Editing a nanobody against nucleoside diphosphate kinase

The target was nucleoside diphosphate kinase from Thermoplasma acidophilum: MTERTLVLLKPDAVKRRLIGRIISRLEDKGLKVVALKFMQMTKDQAENHYSVHRSKPFFKDLVTYITSGPIVAMVLEGPKAIEVVRILAGSTDGSKAQPGTIRGDFSMGIEKNIIHASDSPEAYSHEMPIFFNESEIVEWSYGDEIIY

The starting nanobody, numbered sequentially rather than by an antibody scheme: QVQLVESGGGLVQPGGSLRLSCAASGFEIYLFVMTWVRQAPGKGPEWIADIRPGGKIHRDDSTKGRFTISRDNAKNTLYLQMTSLKPEDTALYYCTADRVDDFPPPSRREYRGPGTQVTVSS

Predicted structure:
């Protein structure tokens, strides 16, 4: 039984040169990369990403943040991928996140906390089409297909 | 279970002061944008102030010198200190909580309390 989840490496992760370190953590766990894109979010994409906050006074700040520099978007696949990736990411507040998690090892902040990960199958279904077409999801197998 | 419960409202004379509280359970307020909103009868909701997860405060200019938003993360409680109250401040005051660092599904977009009534009259 395998599951997919969406991950974004946020502009602060990119500017801090953390792309490779974060991707290594995810692959080391045994998650399979099935889509990967280095991109600059457009204003329209950012507004869709934060659409539930469109009427809030802070909406423009959110859009400004996520468009402040390039990001890495990814789809990862594996058993319970949504839960596993969120465990690997650690608590939202990086200063309180467990050592050994991505945020615990690399983040000191709450709002600039380097990584986004889908928190449910519903969230994944909404988020993935913002960044990827179905044709950009790649079906493939490891050479040692019985990792799990 | 997520819950926001406001308290501290009531009847107060013009020029008076009140401190509103918004006690949260089921989540940690410091991870959310916490907002005070008021709504007078027959009017739309009016945003007053918010505190962002990093502690930044954003306030409406019209009440900026009289109303102060704050929070106590250990007690998981948001506050609104109101001074120099005027009859036009009469409204239902409620708090909201928004998660902004993740992509929430519709059922998690905003938490809202039932509010506490503030009435300013002699």
């Amino acid at each position: 039984m395998t599951e997919r989840t969406l991950v974004l490496l946020k502009p602060d992760a990119v500017k801090r040169r953390l792309i490779g370190r974060i991707i290594s953590r995810l692959e080391d766990k045994g998650l399979k990369v099935v889509a990967l894109k280095f991109m600059q979010m457009t204003k329209d994409q950012a507004e869709n990403h934060y659409s539930v906050h469109r009427s809030k006074p802070f909406f423009k700040d959110l859009v400004t943040y996520i468009t402040s520099g390039p990001i890495v978007a990814m789809v990862l696949e594996g058993p319970k991928a949504i839960e596993v990736v969120r465990i690997l990411a650690g608590s939202t507040d990086g200063s309180k996140a467990q050592p050994g998690t991505i945020r615990g090892d690399f983040s000191m902040g709450i709002e600039k906390n380097i990584i986004h990960a889908s928190d449910s199958p519903e969230a994944y279904s909404h988020e993935m089409p913002i960044f990827f077409n179905e044709s950009e999801i790649v079906e493939w197998s490891y050479g040692d297909e019985i990792i799990y | 279970q997520v819950q926001l419960v406001e308290s501290g409202g009531g009847l107060v004379q013009p020029g008076g002061s009140l401190r509103l509280s918004c006690a949260a359970s089921g989540f940690e307020i410091y991870l959310f944008v916490m907002t005070w909103v008021r709504q007078a009868p027959g009017k739309g909701p009016e945003w007053i102030a918010d505190i962002r997860p990093g502690g930044k405060i954003h306030r409406d200019d019209s009440t900026k010198g009289r109303f102060t938003i704050s929070r106590d993360n250990a007690k998981n409680t948001l506050y609104l200190q109101m001074t120099s109250l005027k009859p036009e401040d009469t409204a239902l005051y409620y708090c909201t909580a928004d998660r902004v660092d993740d992509f929430p599904p519709p059922s998690r977009r905003e938490y809202r309390g039932p509010g506490t009534q503030v009435t300013v009259s002699s």

All structures and binding effects described here were computed, not measured.

The first variant was F103G/R109Y, that is, F103->G/R109->Y in the binder's CDR3. F103 had rested against target H49 and E127, and R109 against target V52. This form was predicted to grip the target more tightly and became the best design so far. The G103 backbone hydrogen-bonded to target H116, while Y109 covered target V52 and H53. A more flexible loop and a broader aromatic contact may both have helped.

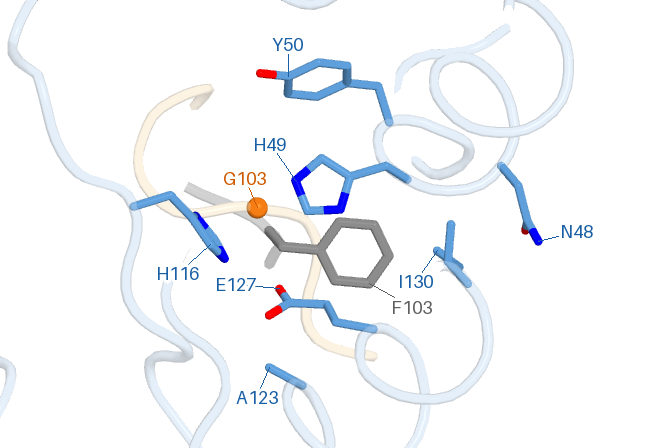
F103->G near target H49, H116 and E127, with the old side chain gray, the new one orange and target residues blue. Only one of the repeated predictions is pictured each time, with dashes for its possible hydrogen bonds; a bond that most other predictions lack is treated as absent in the text.

In Y30->R/R52->S, the CDR1 tyrosine had touched target D93, K96 and I110, and the CDR2 arginine had contacted target F58 and paired with D61. The predicted effect was slightly favorable, and both edits were kept. R30 formed a salt bridge with target D93, though close to the like charge of K96. Binder S52 and the G54 backbone hydrogen-bonded to target E111, suggesting that a smaller side chain let CDR2 settle against that carboxylate.

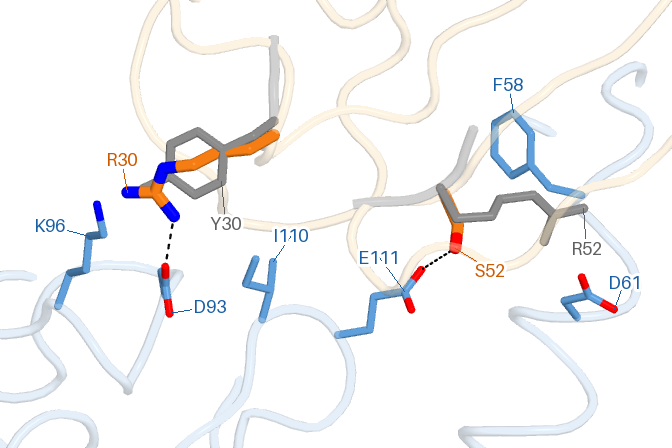
Y30->R/R52->S with target F58, D61, D93, K96 and E111.

P105->S replaced a CDR3 proline that had no lasting target contact. Predicted affinity stayed about level, and the edit was not kept. The serine only grazed target V52, D119, S120 and A123, probably too lightly to matter.

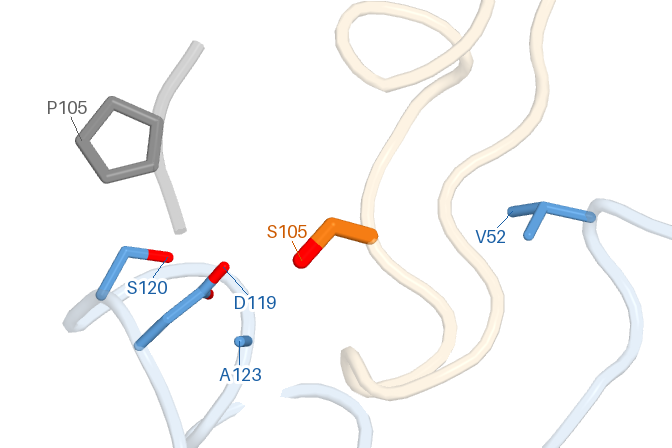
P105->S near target D119 and S120, with the old binder laid onto the new pose.

V33->Y/V100->S changed two valines: V33 in CDR1 had touched target F58, and V100 in CDR3 target H53, F58 and L62. The prediction had this variant binding slightly more tightly than the best design so far, which it replaced. S100 made no stable contact, but Y33 reached target F58 and L62 and hydrogen-bonded to E111. The larger ring apparently took over part of the hydrophobic patch that V100 had vacated.

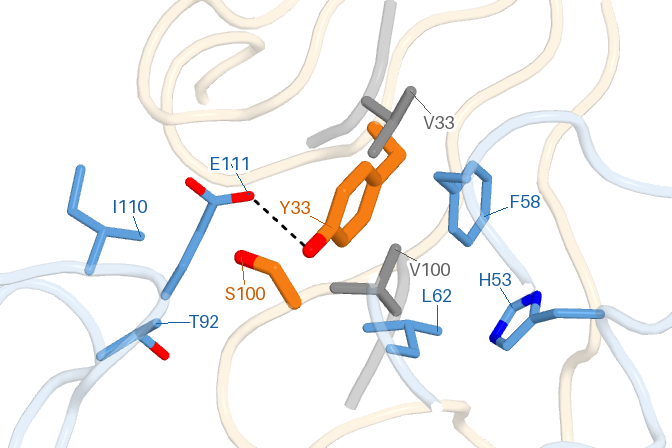
V33->Y/V100->S with target H53, F58, L62 and E111.

D101->Y replaced a CDR3 aspartate that only brushed target T92 and N113. According to the prediction, it made the binder worse at holding the target, and it was dropped. Y101 lay against target R86, T92 and R103, with hydrogen bonds to R103 and the A117 backbone. However, binder D102 lost its salt bridge to target R103, and CDR2 lost contacts with target I110 and E111. The ring seems to have displaced more useful interactions than it supplied.

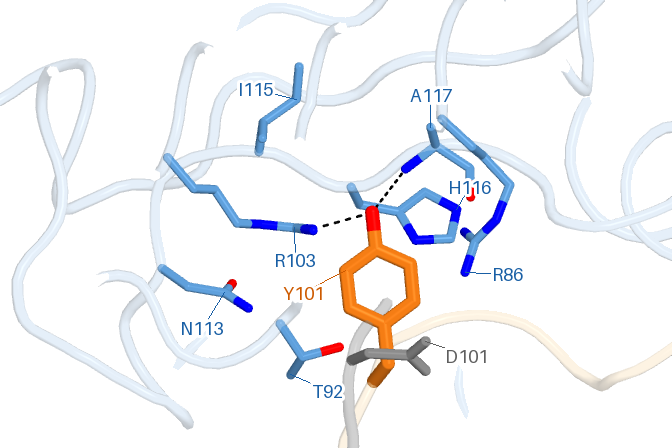
D101->Y among target R86, T92, R103 and A117.

D101->N/Y109->W changed the same lightly engaged aspartate and the tyrosine lying on target V52. The computed result was a loss in affinity, so neither edit stayed. N101 merely skimmed target K10, Y50 and H53, and W109 still touched only V52. Neighboring binder residues gained contacts, so the loss had no clear structural explanation.

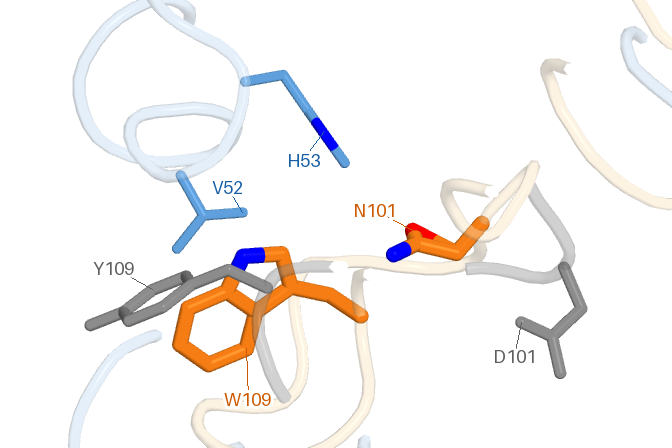
D101->N/Y109->W with target V52 and H53, the old binder superimposed on the new pose.

L31->I/K56->N/D101->Y/P105->T spanned all three CDRs. Binder L31 had touched target I110, binder K56 had formed a salt bridge with target D61, and D101 and P105 had made only glancing contacts. This form was predicted to grip far less tightly and was discarded. I31 kept its neighbor, Y101 met target F58 and E111, and T105 reached target A123, H126 and E127. But N56 lost the salt bridge, the pose shifted, and binder W47 and S52 let go of target P57 and E111, respectively. Those losses may have outweighed the gains, though no single edit could be blamed.

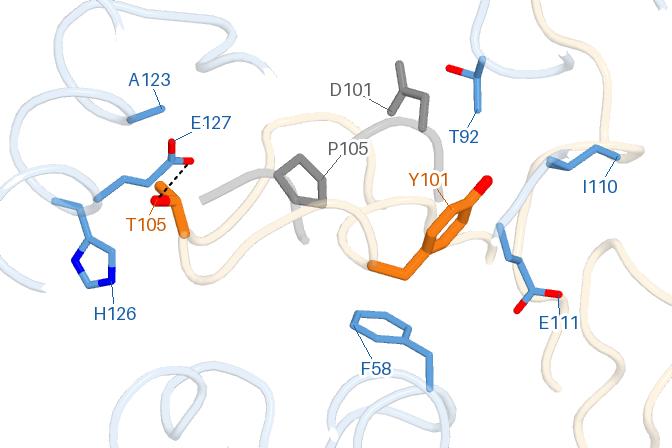
D101->Y/P105->T with target F58, E111, H126 and E127, the old binder laid onto the new pose.

In Y33->V/P104->R, the tyrosine had covered target F58 and L62 and bonded to E111, while the CDR3 proline had no regular partner. The predicted effect was strongly unfavorable, and the pair was set aside. R104 formed salt bridges with target D119 and E127, but the binder moved and V33 reached only target F58. With serine at binder position 100, shrinking residue 33 plausibly left target L62 uncovered, although the arginine could also have pulled the pose away.

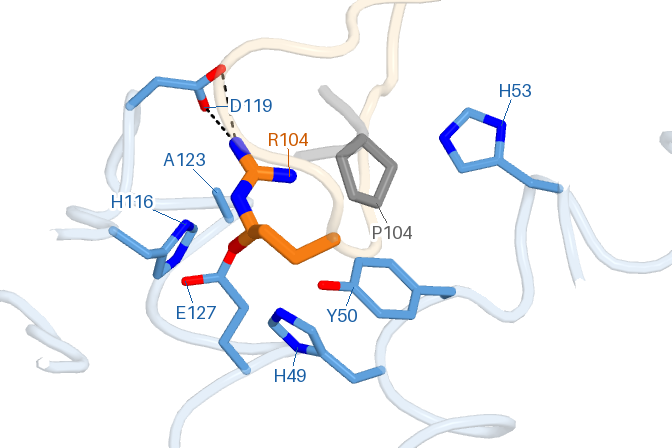
P104->R among target H49, Y50, D119 and E127.

S100->V/D101->Y/P104->V/P105->S changed four CDR3 residues that had little or no target contact. The variant gave a slight gain in predicted affinity and was carried forward. V100 returned to target H53, F58 and L62. Y101 now lay on target I110 and E111, its backbone bonded to N113. V104 made only light contact, and S105 hydrogen-bonded to target D119 and S120. The tyrosine that had hurt as a lone edit sat elsewhere here, so its value probably depended on the surrounding loop.

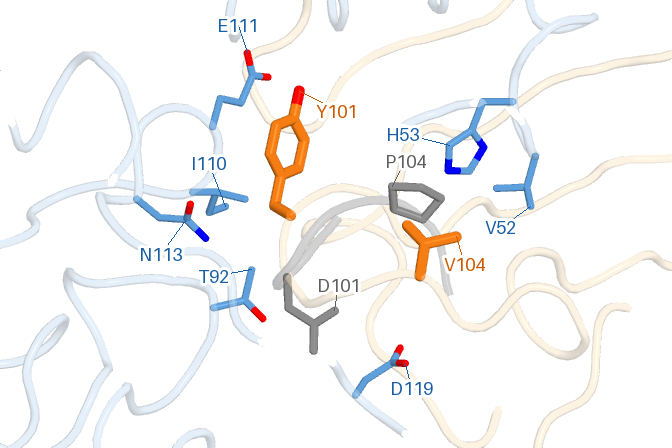
D101->Y/P104->V with target V52, I110, E111, N113 and D119.

V100->M replaced the valine seated on target H53, F58 and L62. Taken alone, this edit was expected to weaken binding relative to the best design so far, and valine stayed. M100 touched target L62 and E111 instead, the pose shifted, and binder D98 parted from target H53. The longer side chain probably fit this patch less well than a compact one.

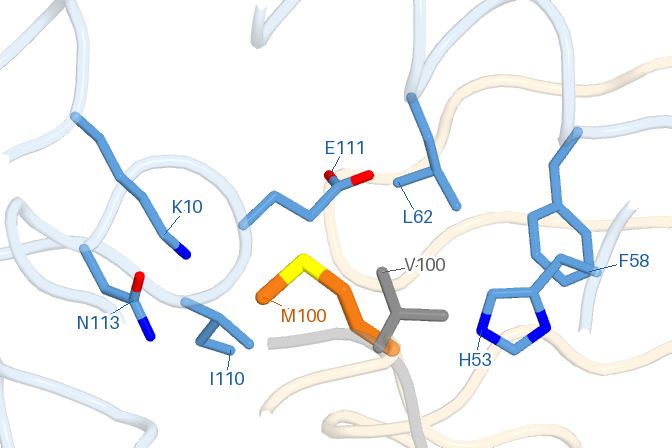
V100->M near target H53, F58, L62 and E111.

Y33->V removed a ring that by now touched only target F58. According to the prediction, the binder became slightly better at holding the target, and the edit was kept. V33 preserved that contact. With binder V100 covering target L62 again, the tyrosine was presumably redundant, unlike when position 100 held serine.

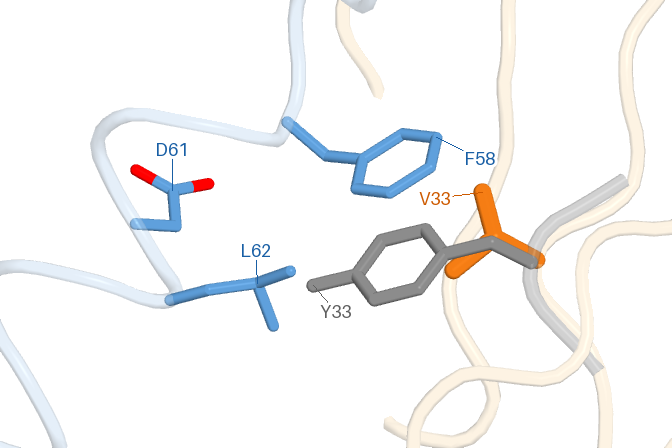
Y33->V beside target F58, D61 and L62.

R30->Y/Y101->D restored two starting residues. R30 had paired with target D93, and Y101 had contacted target I110, E111 and N113. The calculation gave a large loss in affinity, and the variant was rejected. Y30 hydrogen-bonded to target D93 and K96, and D101 to target K10 and T92, but binder S52 and G54 lost their bonds to target E111. The missing salt bridge, the missing ring at 101 or the loosened CDR2 could each have contributed.

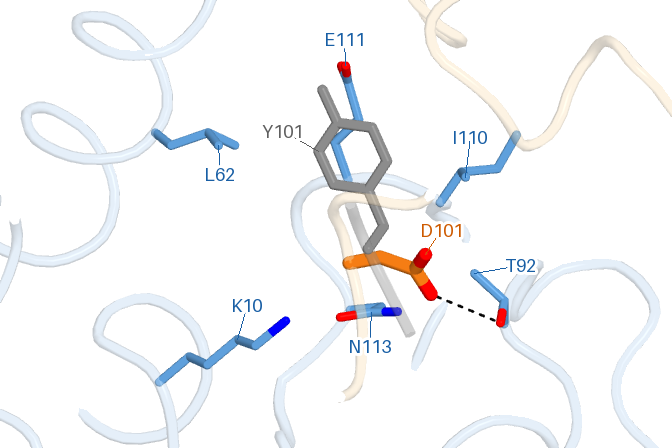
Y101->D with target K10, T92, I110 and E111.

Y109->R replaced the tyrosine spanning target V52 and H53. This form was predicted to grip less tightly, so tyrosine remained. R109 touched only target V52, and binder D98 and R99 also lost contacts with target H53. The ring likely helped seat CDR3 around that histidine in a way a flexible, charged chain did not.

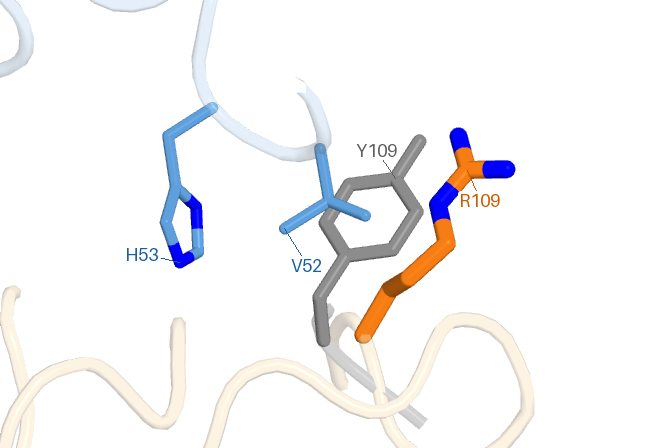
Y109->R beside target V52 and H53.

In P53->T/Y109->V, the CDR2 proline had rested on target I110 and E111, and the tyrosine on target V52 and H53. The modelled effect was unfavorable, and neither edit was retained. T53 gained a hydrogen bond to target E111 as binder S52 lost its own, and V109 fell short of target H53. Trading one bond for another may have done little to offset the smaller contact surface.

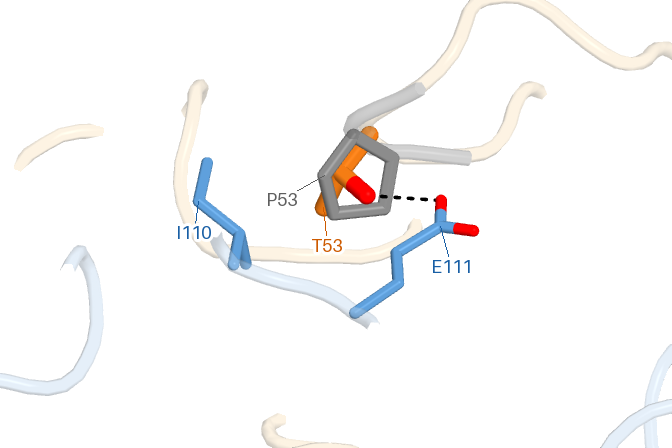
P53->T beside target I110 and E111.

G54->K/V100->S changed the CDR2 glycine whose backbone bonded to target E111 and the valine on target H53, F58 and L62. Predicted affinity fell sharply, and the variant was dropped. The model could not place this binder reliably, so no new contacts could be assigned. Lysine may have disturbed CDR2, or S100 may have exposed the hydrophobic patch with no binder Y33 to compensate.

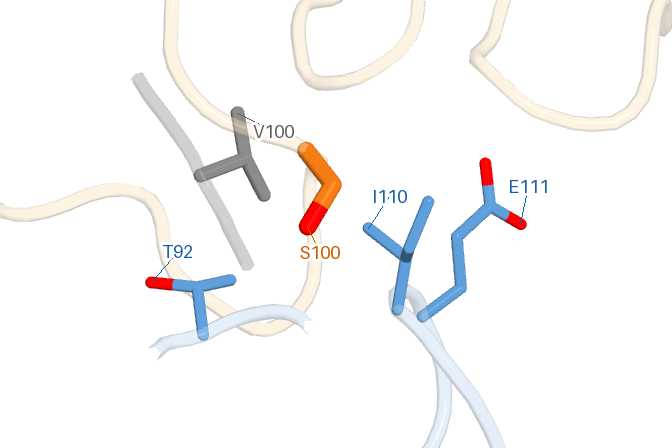
V100->S with target T92, I110 and E111, the old binder laid onto the new pose.

The overall best design came from the lone Y33->V edit and was predicted to bind far better than the start, with a confidently modelled interface. Its net edits were Y30->R/R52->S/D101->Y/F103->G/P104->V/P105->S/R109->Y.

Its sequence: QVQLVESGGGLVQPGGSLRLSCAASGFEIRLFVMTWVRQAPGKGPEWIADISPGGKIHRDDSTKGRFTISRDNAKNTLYLQMTSLKPEDTALYYCTADRVYDGVSPSRYEYRGPGTQVTVSS

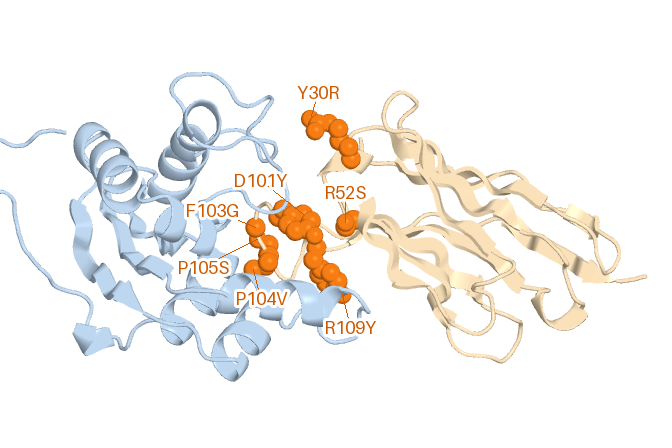
The whole final complex, with the target pale blue, the binder pale orange and side chains that differ from the start as orange spheres.

The predictions favored hydrophobic cover for target F58 and L62, best supplied by a compact valine at binder position 100, with valine then sufficient at 33. They favored tyrosine at 109, across target V52 and H53. Tyrosine at 101 belonged to the best design, where it lay on target I110 and E111, but it was accepted only alongside other CDR3 edits. Binder G103, V104 and S105 likewise arrived in groups, so their individual worth remained uncertain.

Around this core, the favored design paired binder R30 with target D93, binder K56 with target D61, binder D102 with target R86 and R103, and binder D98 and E110 with target K56. Small residues at binder positions 52 and 54 hydrogen-bonded to target E111. The predictions argued against methionine at 100, arginine at 109, serine at 100 without a large residue at 33, and new contacts gained at the cost of shifting the pose or loosening CDR2.